# Shaping a minibinder against a TonB C-terminal domain protein

The target is a TonB C-terminal domain-containing protein from Flavobacterium, and the sequence used here may cover just one domain of it. Its binding site spans a helix, a strand and the loops nearby.

Target sequence: MKKIILFFLLAFTTNSYCQELINDDTIYKLSEVEAKPDFEGGVEKLYKFVASNFLAPEKSGLKGKVIIEFIVEKDGSLTNMKITQDIGYGSAEAVLRVFQKSPKWNPGKKSGQIVRTLFVFPITINNVE

The binder is a 63-residue miniprotein with three helices.

Starting sequence: SNYELDQKKLIFAIYVIQFIRLEKDGKDKKKEKKILKAIIELAKELSKDFVEWFIKAFKEELQ

The target's helix presents E44, Y47, K48, A51 and S52, while its strand runs from F119 to N126 and leads on to V128. Binder helix 1 lies against both elements, helix 2 reaches target V128, and helix 3 covers target E44 and K48.

All structures and outcomes here are computed predictions about the interface, not measurements. Each mutant is built from, and compared with, the reference: the best design so far, beginning with the starting sequence.

## 1. What do F50W and E61G do together?

They leave computed binding about the same, and the reference stands. In binder helix 3, F50 rests against target E44 and Y47. Tryptophan stays on E44 and adds a hydrogen bond to it, but leaves Y47. Glycine at 61 gives up most of the contact with target K48, and binder W53 loses target K45. The gain and losses may offset each other.

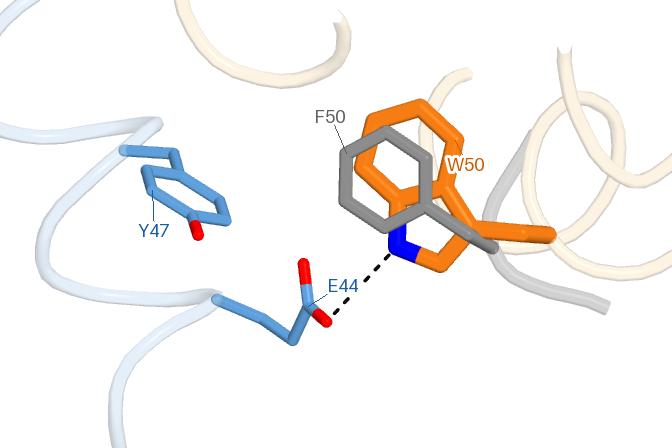
F50W beside target E44 and Y47, with the old side chain in gray, the new one in orange and target residues in blue. Only one of the repeated predictions is pictured each time, with dashes for its possible hydrogen bonds; the text counts only contacts that most of the models share.

## 2. How does F50H compare?

F50H is predicted to bind about as tightly as the reference and is not kept. The smaller, more polar ring only grazes target E44 and no longer reaches Y47, while binder F54 loses its contact with target K48. This suggests that little depends on close packing at position 50.

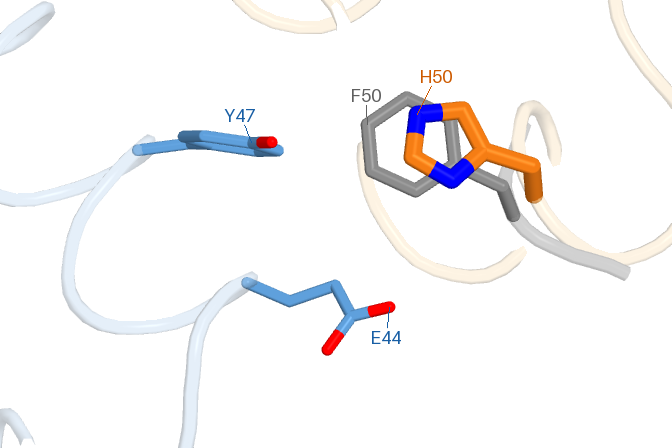
F50H with target E44 and Y47.

## 3. What happens with I14Y?

Computed binding goes down sharply, so I14 stays. This helix 1 residue sits against target A51 and F54. Tyrosine touches both, reaches target A56 and hydrogen-bonds to its backbone, but the binder shifts position, and its Y3 trades target F119 for P122 and K65. The long ring probably cannot fit without displacing the helix, a cost that the added contacts do not repay.

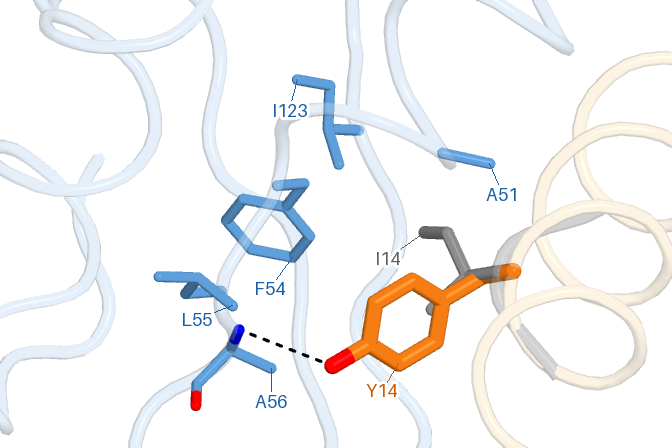
I14Y among target A51, F54, L55, A56 and I123.

## 4. What is the effect of F54M in the binder?

F54M is predicted to boost binding, and this mutant becomes the reference. Both side chains reach from helix 3 to lie against target K48, so the contacts do not explain the gain. One possibility is that flexible methionine follows the hydrocarbon part of the lysine more comfortably than a rigid ring does.

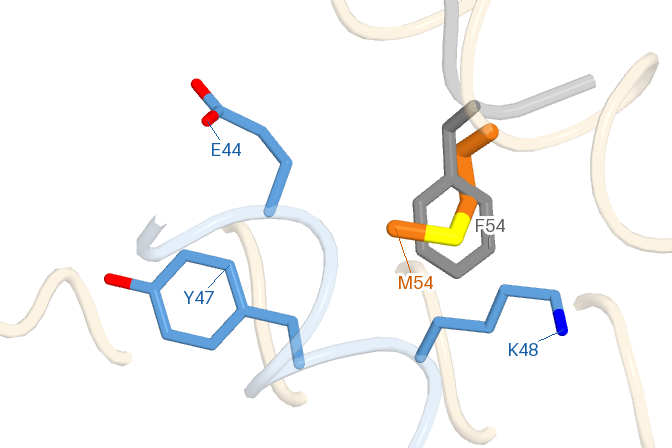
Binder F54M near target E44, Y47 and K48.

## 5. Where does A38K lead?

Predicted binding is essentially unchanged, and A38 is retained. From helix 2, alanine and lysine alike make only glancing contact with target V128, and the new charge finds no partner on the target. Binder I11 loses its contact with target N126, and binder Y15 loses a hydrogen bond to the same residue, with no evident net cost.

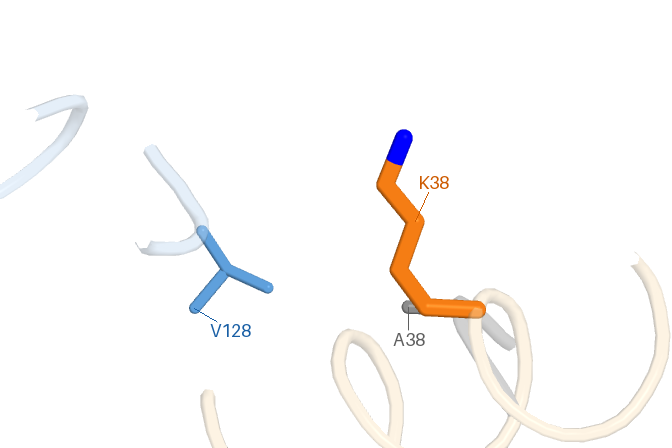
A38K next to target V128.

## 6. How do I11N and F58L fare as a pair?

This mutant is predicted to bind more tightly, and both mutations join F54M in the reference. In helix 1, I11 leans on target T124 and N126, whereas asparagine hydrogen-bonds to the backbone of T124. An amide is a natural partner for the exposed backbone of a strand.

In helix 3, F58 lies against target K48, while the smaller leucine only brushes K48 and S52. Elsewhere, binder Q7 moves its packing from target P122 to I123. The new hydrogen bond is a plausible source of the gain, but neither mutation is tested alone.

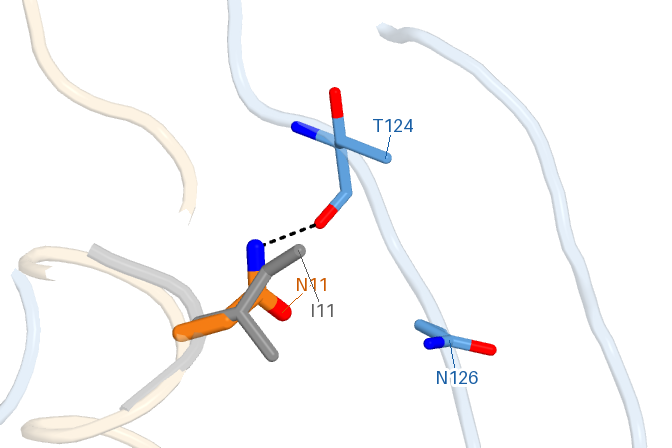
I11N beside target T124 and N126.

## 7. What follows from L5K with K9R?

Computed binding holds level, and neither is carried forward. L5, in the binder's opening loop, touches target F121, but lysine there has no lasting contact. In helix 1, arginine does what K9 does, forming a salt bridge with target E44 and lying along Y47. Binder Y3 loses target K36, V43 and F119 but, like binder Q7, picks up P122, which may compensate.

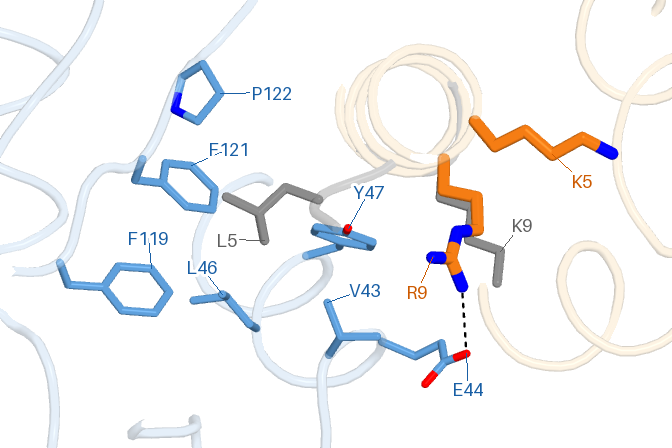
K9R and L5K with target residues including E44, Y47 and F121.

## 8. What do L5Y and F50K do together?

The pair is predicted to diminish binding greatly and is set aside. Tyrosine at 5 loses the leucine's contact with target F121, and binder Y3 rearranges much as in mutant 7. Lysine at 50 stays against target E44 and adds a salt bridge to it. Since similar loop changes are tolerated in mutant 7, the contacts do not account for so large a drop, and either mutation could be responsible.

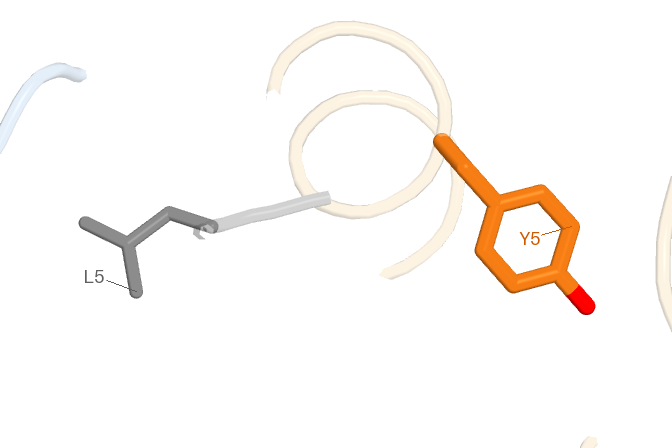
L5Y, with the old binder laid onto the new pose and no target residue close enough to draw.

## 9. How does E4K compare?

E4K makes no appreciable difference to predicted binding, so the reference stays. The glutamate, in the opening loop, only skims target Y47, and lysine makes no consistent contact. A position this peripheral can apparently carry either charge.

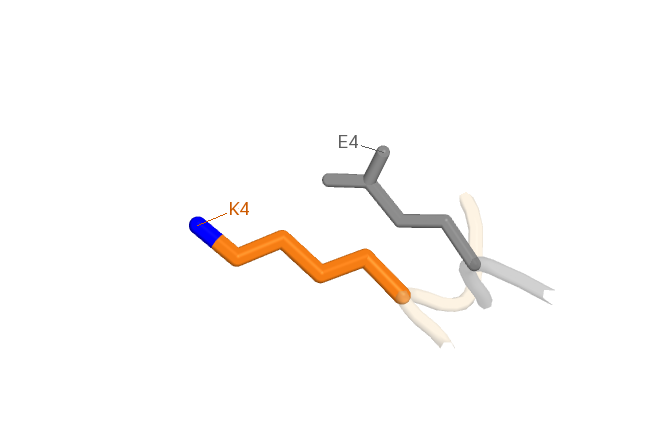
E4K, with no target residue near enough to be shown.

## 10. What happens with I17A?

Computed binding goes up, and I17A enters the reference. Isoleucine in helix 1 presses against target A51 and S52, while alanine touches only A51. Around it, binder A13 regains contact with target Y47, and binder R21 gains a hydrogen bond to the backbone of target A51 and a contact with L55.

Some contacts disappear, including a hydrogen bond from binder E61 to target S52. Even so, the smaller side chain seems to let helix 1 settle more snugly against the target's helix.

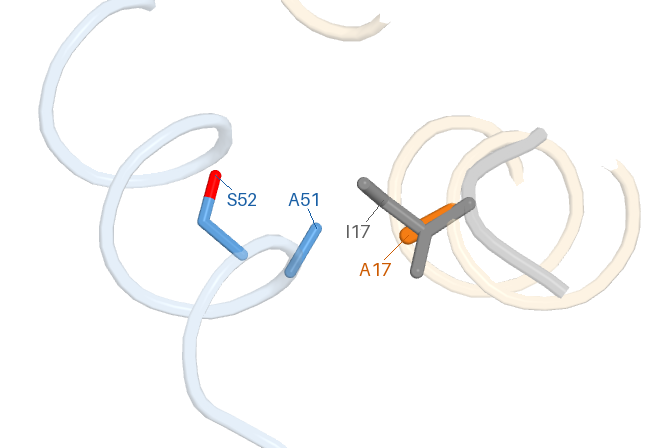
I17A facing target A51 and S52.

## 11. What is the effect of Y15H?

The mutant matches the reference in predicted binding, and Y15 remains. From helix 1, both tyrosine and histidine hydrogen-bond to the backbone of target N126. Either polar ring appears able to serve this end of the strand.

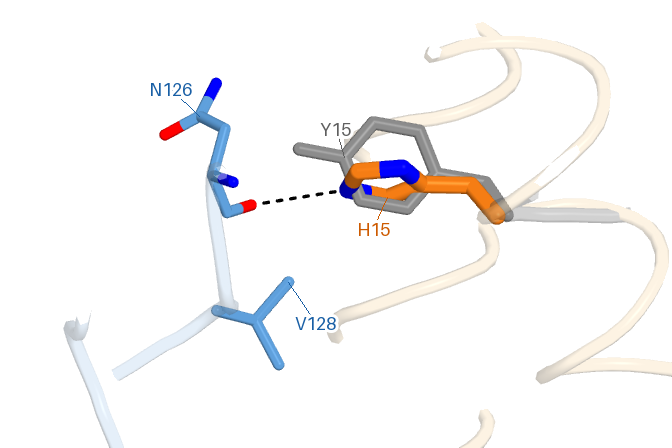
Y15H near target N126 and V128.

## 12. Where does L10M lead?

Computed binding stays about where it is, and L10 is kept. This helix 1 leucine nestles among target Y47, V50, F121 and I123, a hydrophobic patch joining helix and strand. Methionine, also nonpolar and similar in size, meets the same residues, which probably explains the even result.

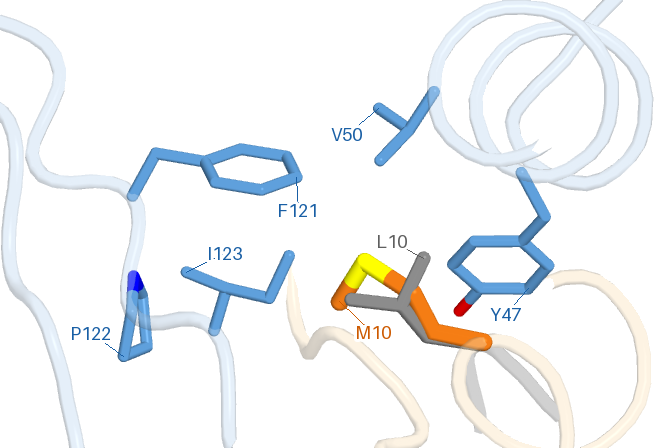
L10M among target Y47, V50, F121, P122 and I123.

## 13. How do L5F and K34F fare as a pair?

They are predicted to leave binding much as it is, and neither is adopted. Phenylalanine at 5 extends the loop's reach from target F121 to V43, Y47, F119 and P122 as well. In helix 2, however, K34 lies against target V128 and hydrogen-bonds to the backbone of E129. Phenylalanine loses that bond and hardly meets V128, which binder I35 also leaves. A gain at one end may cancel a loss at the other.

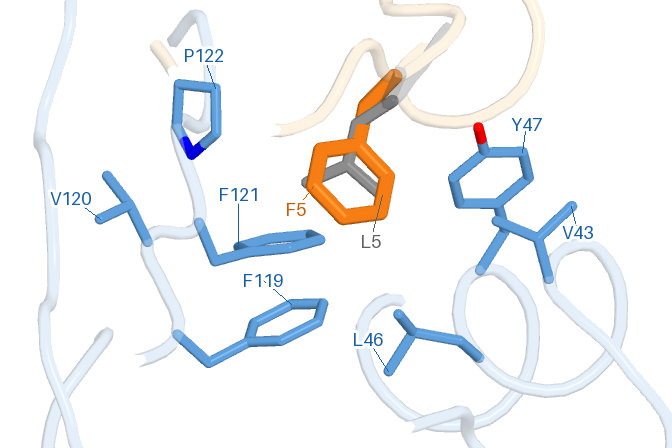
L5F with target residues including V43, Y47, F119, F121 and P122.

## 14. What follows from Y15S with E61A?

There is no clear change in computed binding, and the reference stands. Serine lacks the tyrosine's reach and loses the hydrogen bond to the backbone of target N126. Alanine at 61 gives up the salt bridge and close contact with target K48. Either these interactions contribute little, or new contacts from binder K31 to target V128 and binder L58 to target S52 make up for them.

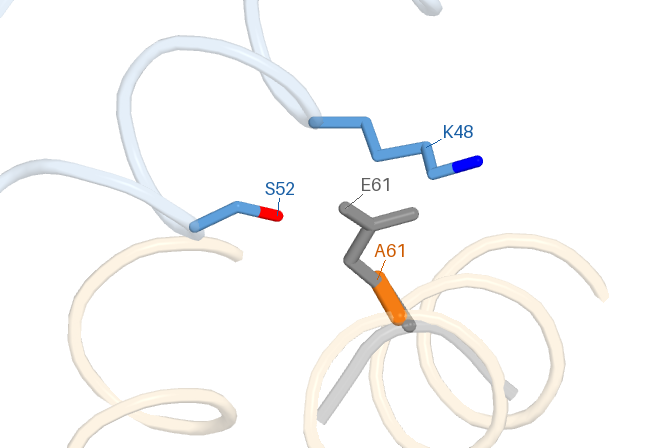
E61A beside target K48 and S52.

## 15. What do D6E and L10Q do together?

This mutant is predicted to bind about equally well and is not taken forward. Loop residue D6 uses its backbone to hydrogen-bond to target Y47; glutamate both bonds to that tyrosine and rests against it. Glutamine at 10 keeps target Y47 but exchanges V50, F121 and I123 for hydrogen bonds to the backbone of P122 and T124. Binder Q7 loses its own bond to P122. Polar contacts seem to replace hydrophobic ones, at least in this pairing.

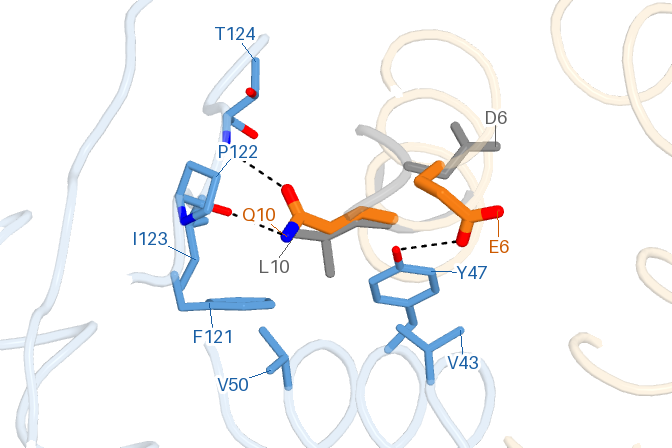
L10Q and D6E with target residues including Y47, V50, F121, P122 and T124.

## 16. How does A13E compare?

A13E is predicted to bind far more weakly, so alanine stays. A13 points from helix 1 toward target Y47. Glutamate keeps that contact and adds a hydrogen bond to the backbone of target K48, but in helix 3, binder M54, L58 and L62 lose target Y47, A51 and S52, respectively. A larger, charged group in this tight space probably pries helix 3 away.

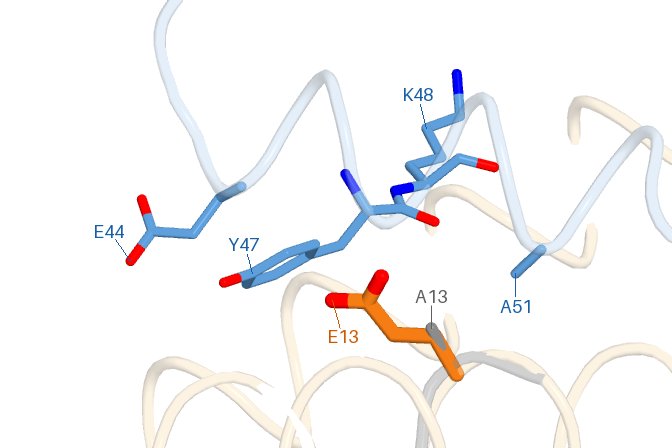
A13E among target E44, Y47, K48 and A51.

## 17. What happens with A13I and A38W?

Computed binding falls steeply, and both are discarded. Isoleucine at 13 touches target A51 as well as Y47, and tryptophan at 38 makes fuller contact with target V128 than alanine does. Yet binder M54 again loses target Y47, and binder L58 loses target A51. The resemblance to A13E points to bulk at position 13, even without a charge, although A38W may share the blame.

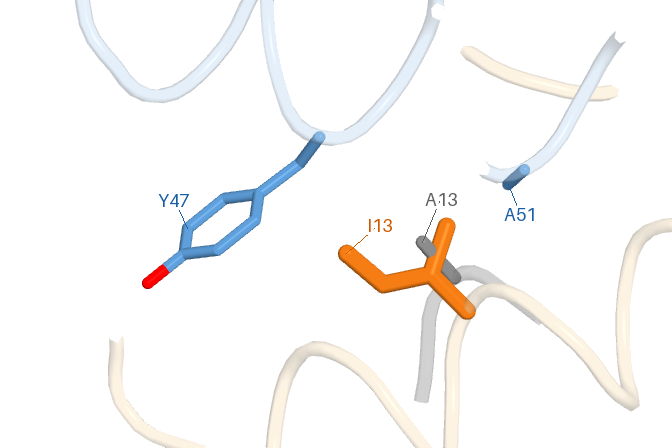
A13I facing target Y47 and A51.

## 18. What is the effect of A57S?

Predicted binding is about the same, and the reference is unchanged. Alanine and serine both sit against target K48 from helix 3, and the added hydroxyl makes no hydrogen bond to the target. Either small side chain seems to suit this spot.

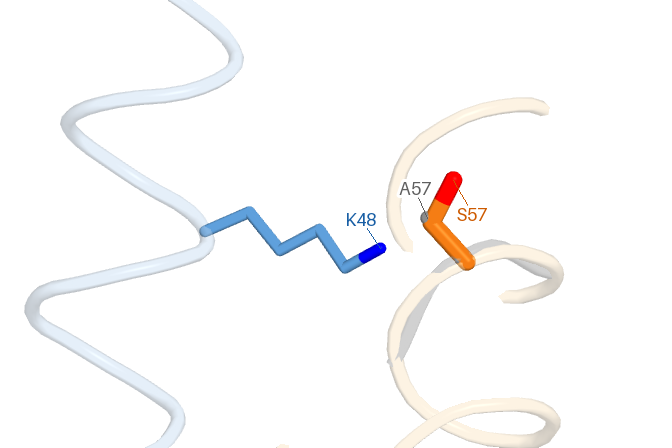
A57S next to target K48.

## What this target wants from a binder

The best design overall is mutant 10, which carries I11N, I17A, F54M and F58L. It is predicted to bind much more tightly than the start, and its interface is modelled with confidence.

Final sequence: SNYELDQKKLNFAIYVAQFIRLEKDGKDKKKEKKILKAIIELAKELSKDFVEWMIKALKEELQ

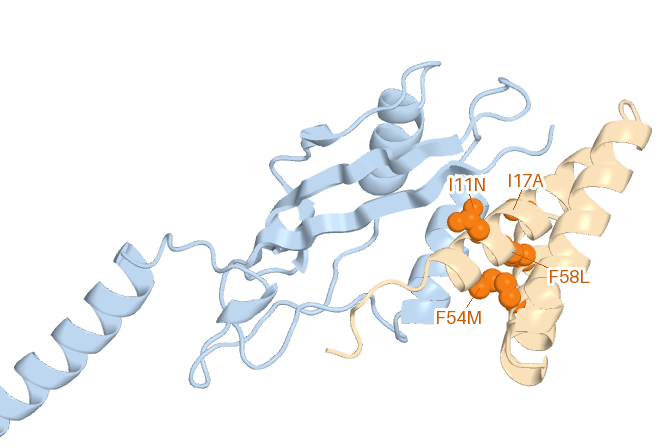
The final complex, with the target in pale blue, the binder in pale orange and side chains that differ from the start as orange spheres.

Binder helix 1 carries the center of the interface. Where it meets target Y47 and A51, the predictions favor alanine at 13 and 17, and isoleucine over tyrosine at 14. Leucine or methionine at 10 fills the hydrophobic patch, although glutamine is tolerated alongside D6E. Along the target's strand, the amides of binder Q7 and N11 supply hydrogen bonds to the backbone.

In binder helix 3, the predictions favor methionine over phenylalanine at 54, against target Y47 and K48. Leucine at 58 is supported only together with N11, and alanine or serine serves at 57. Toward the edges, binder positions 4, 15 and 61 accept substitutions with little predicted effect.

The main thing to avoid is extra bulk at binder positions 13, 14 and 17, along with the combination of L5Y and F50K. Every mutant with a large drop in computed binding gains a hydrogen bond, salt bridge or packing contact, so a new interaction is best judged by how well the rest of the interface holds around it.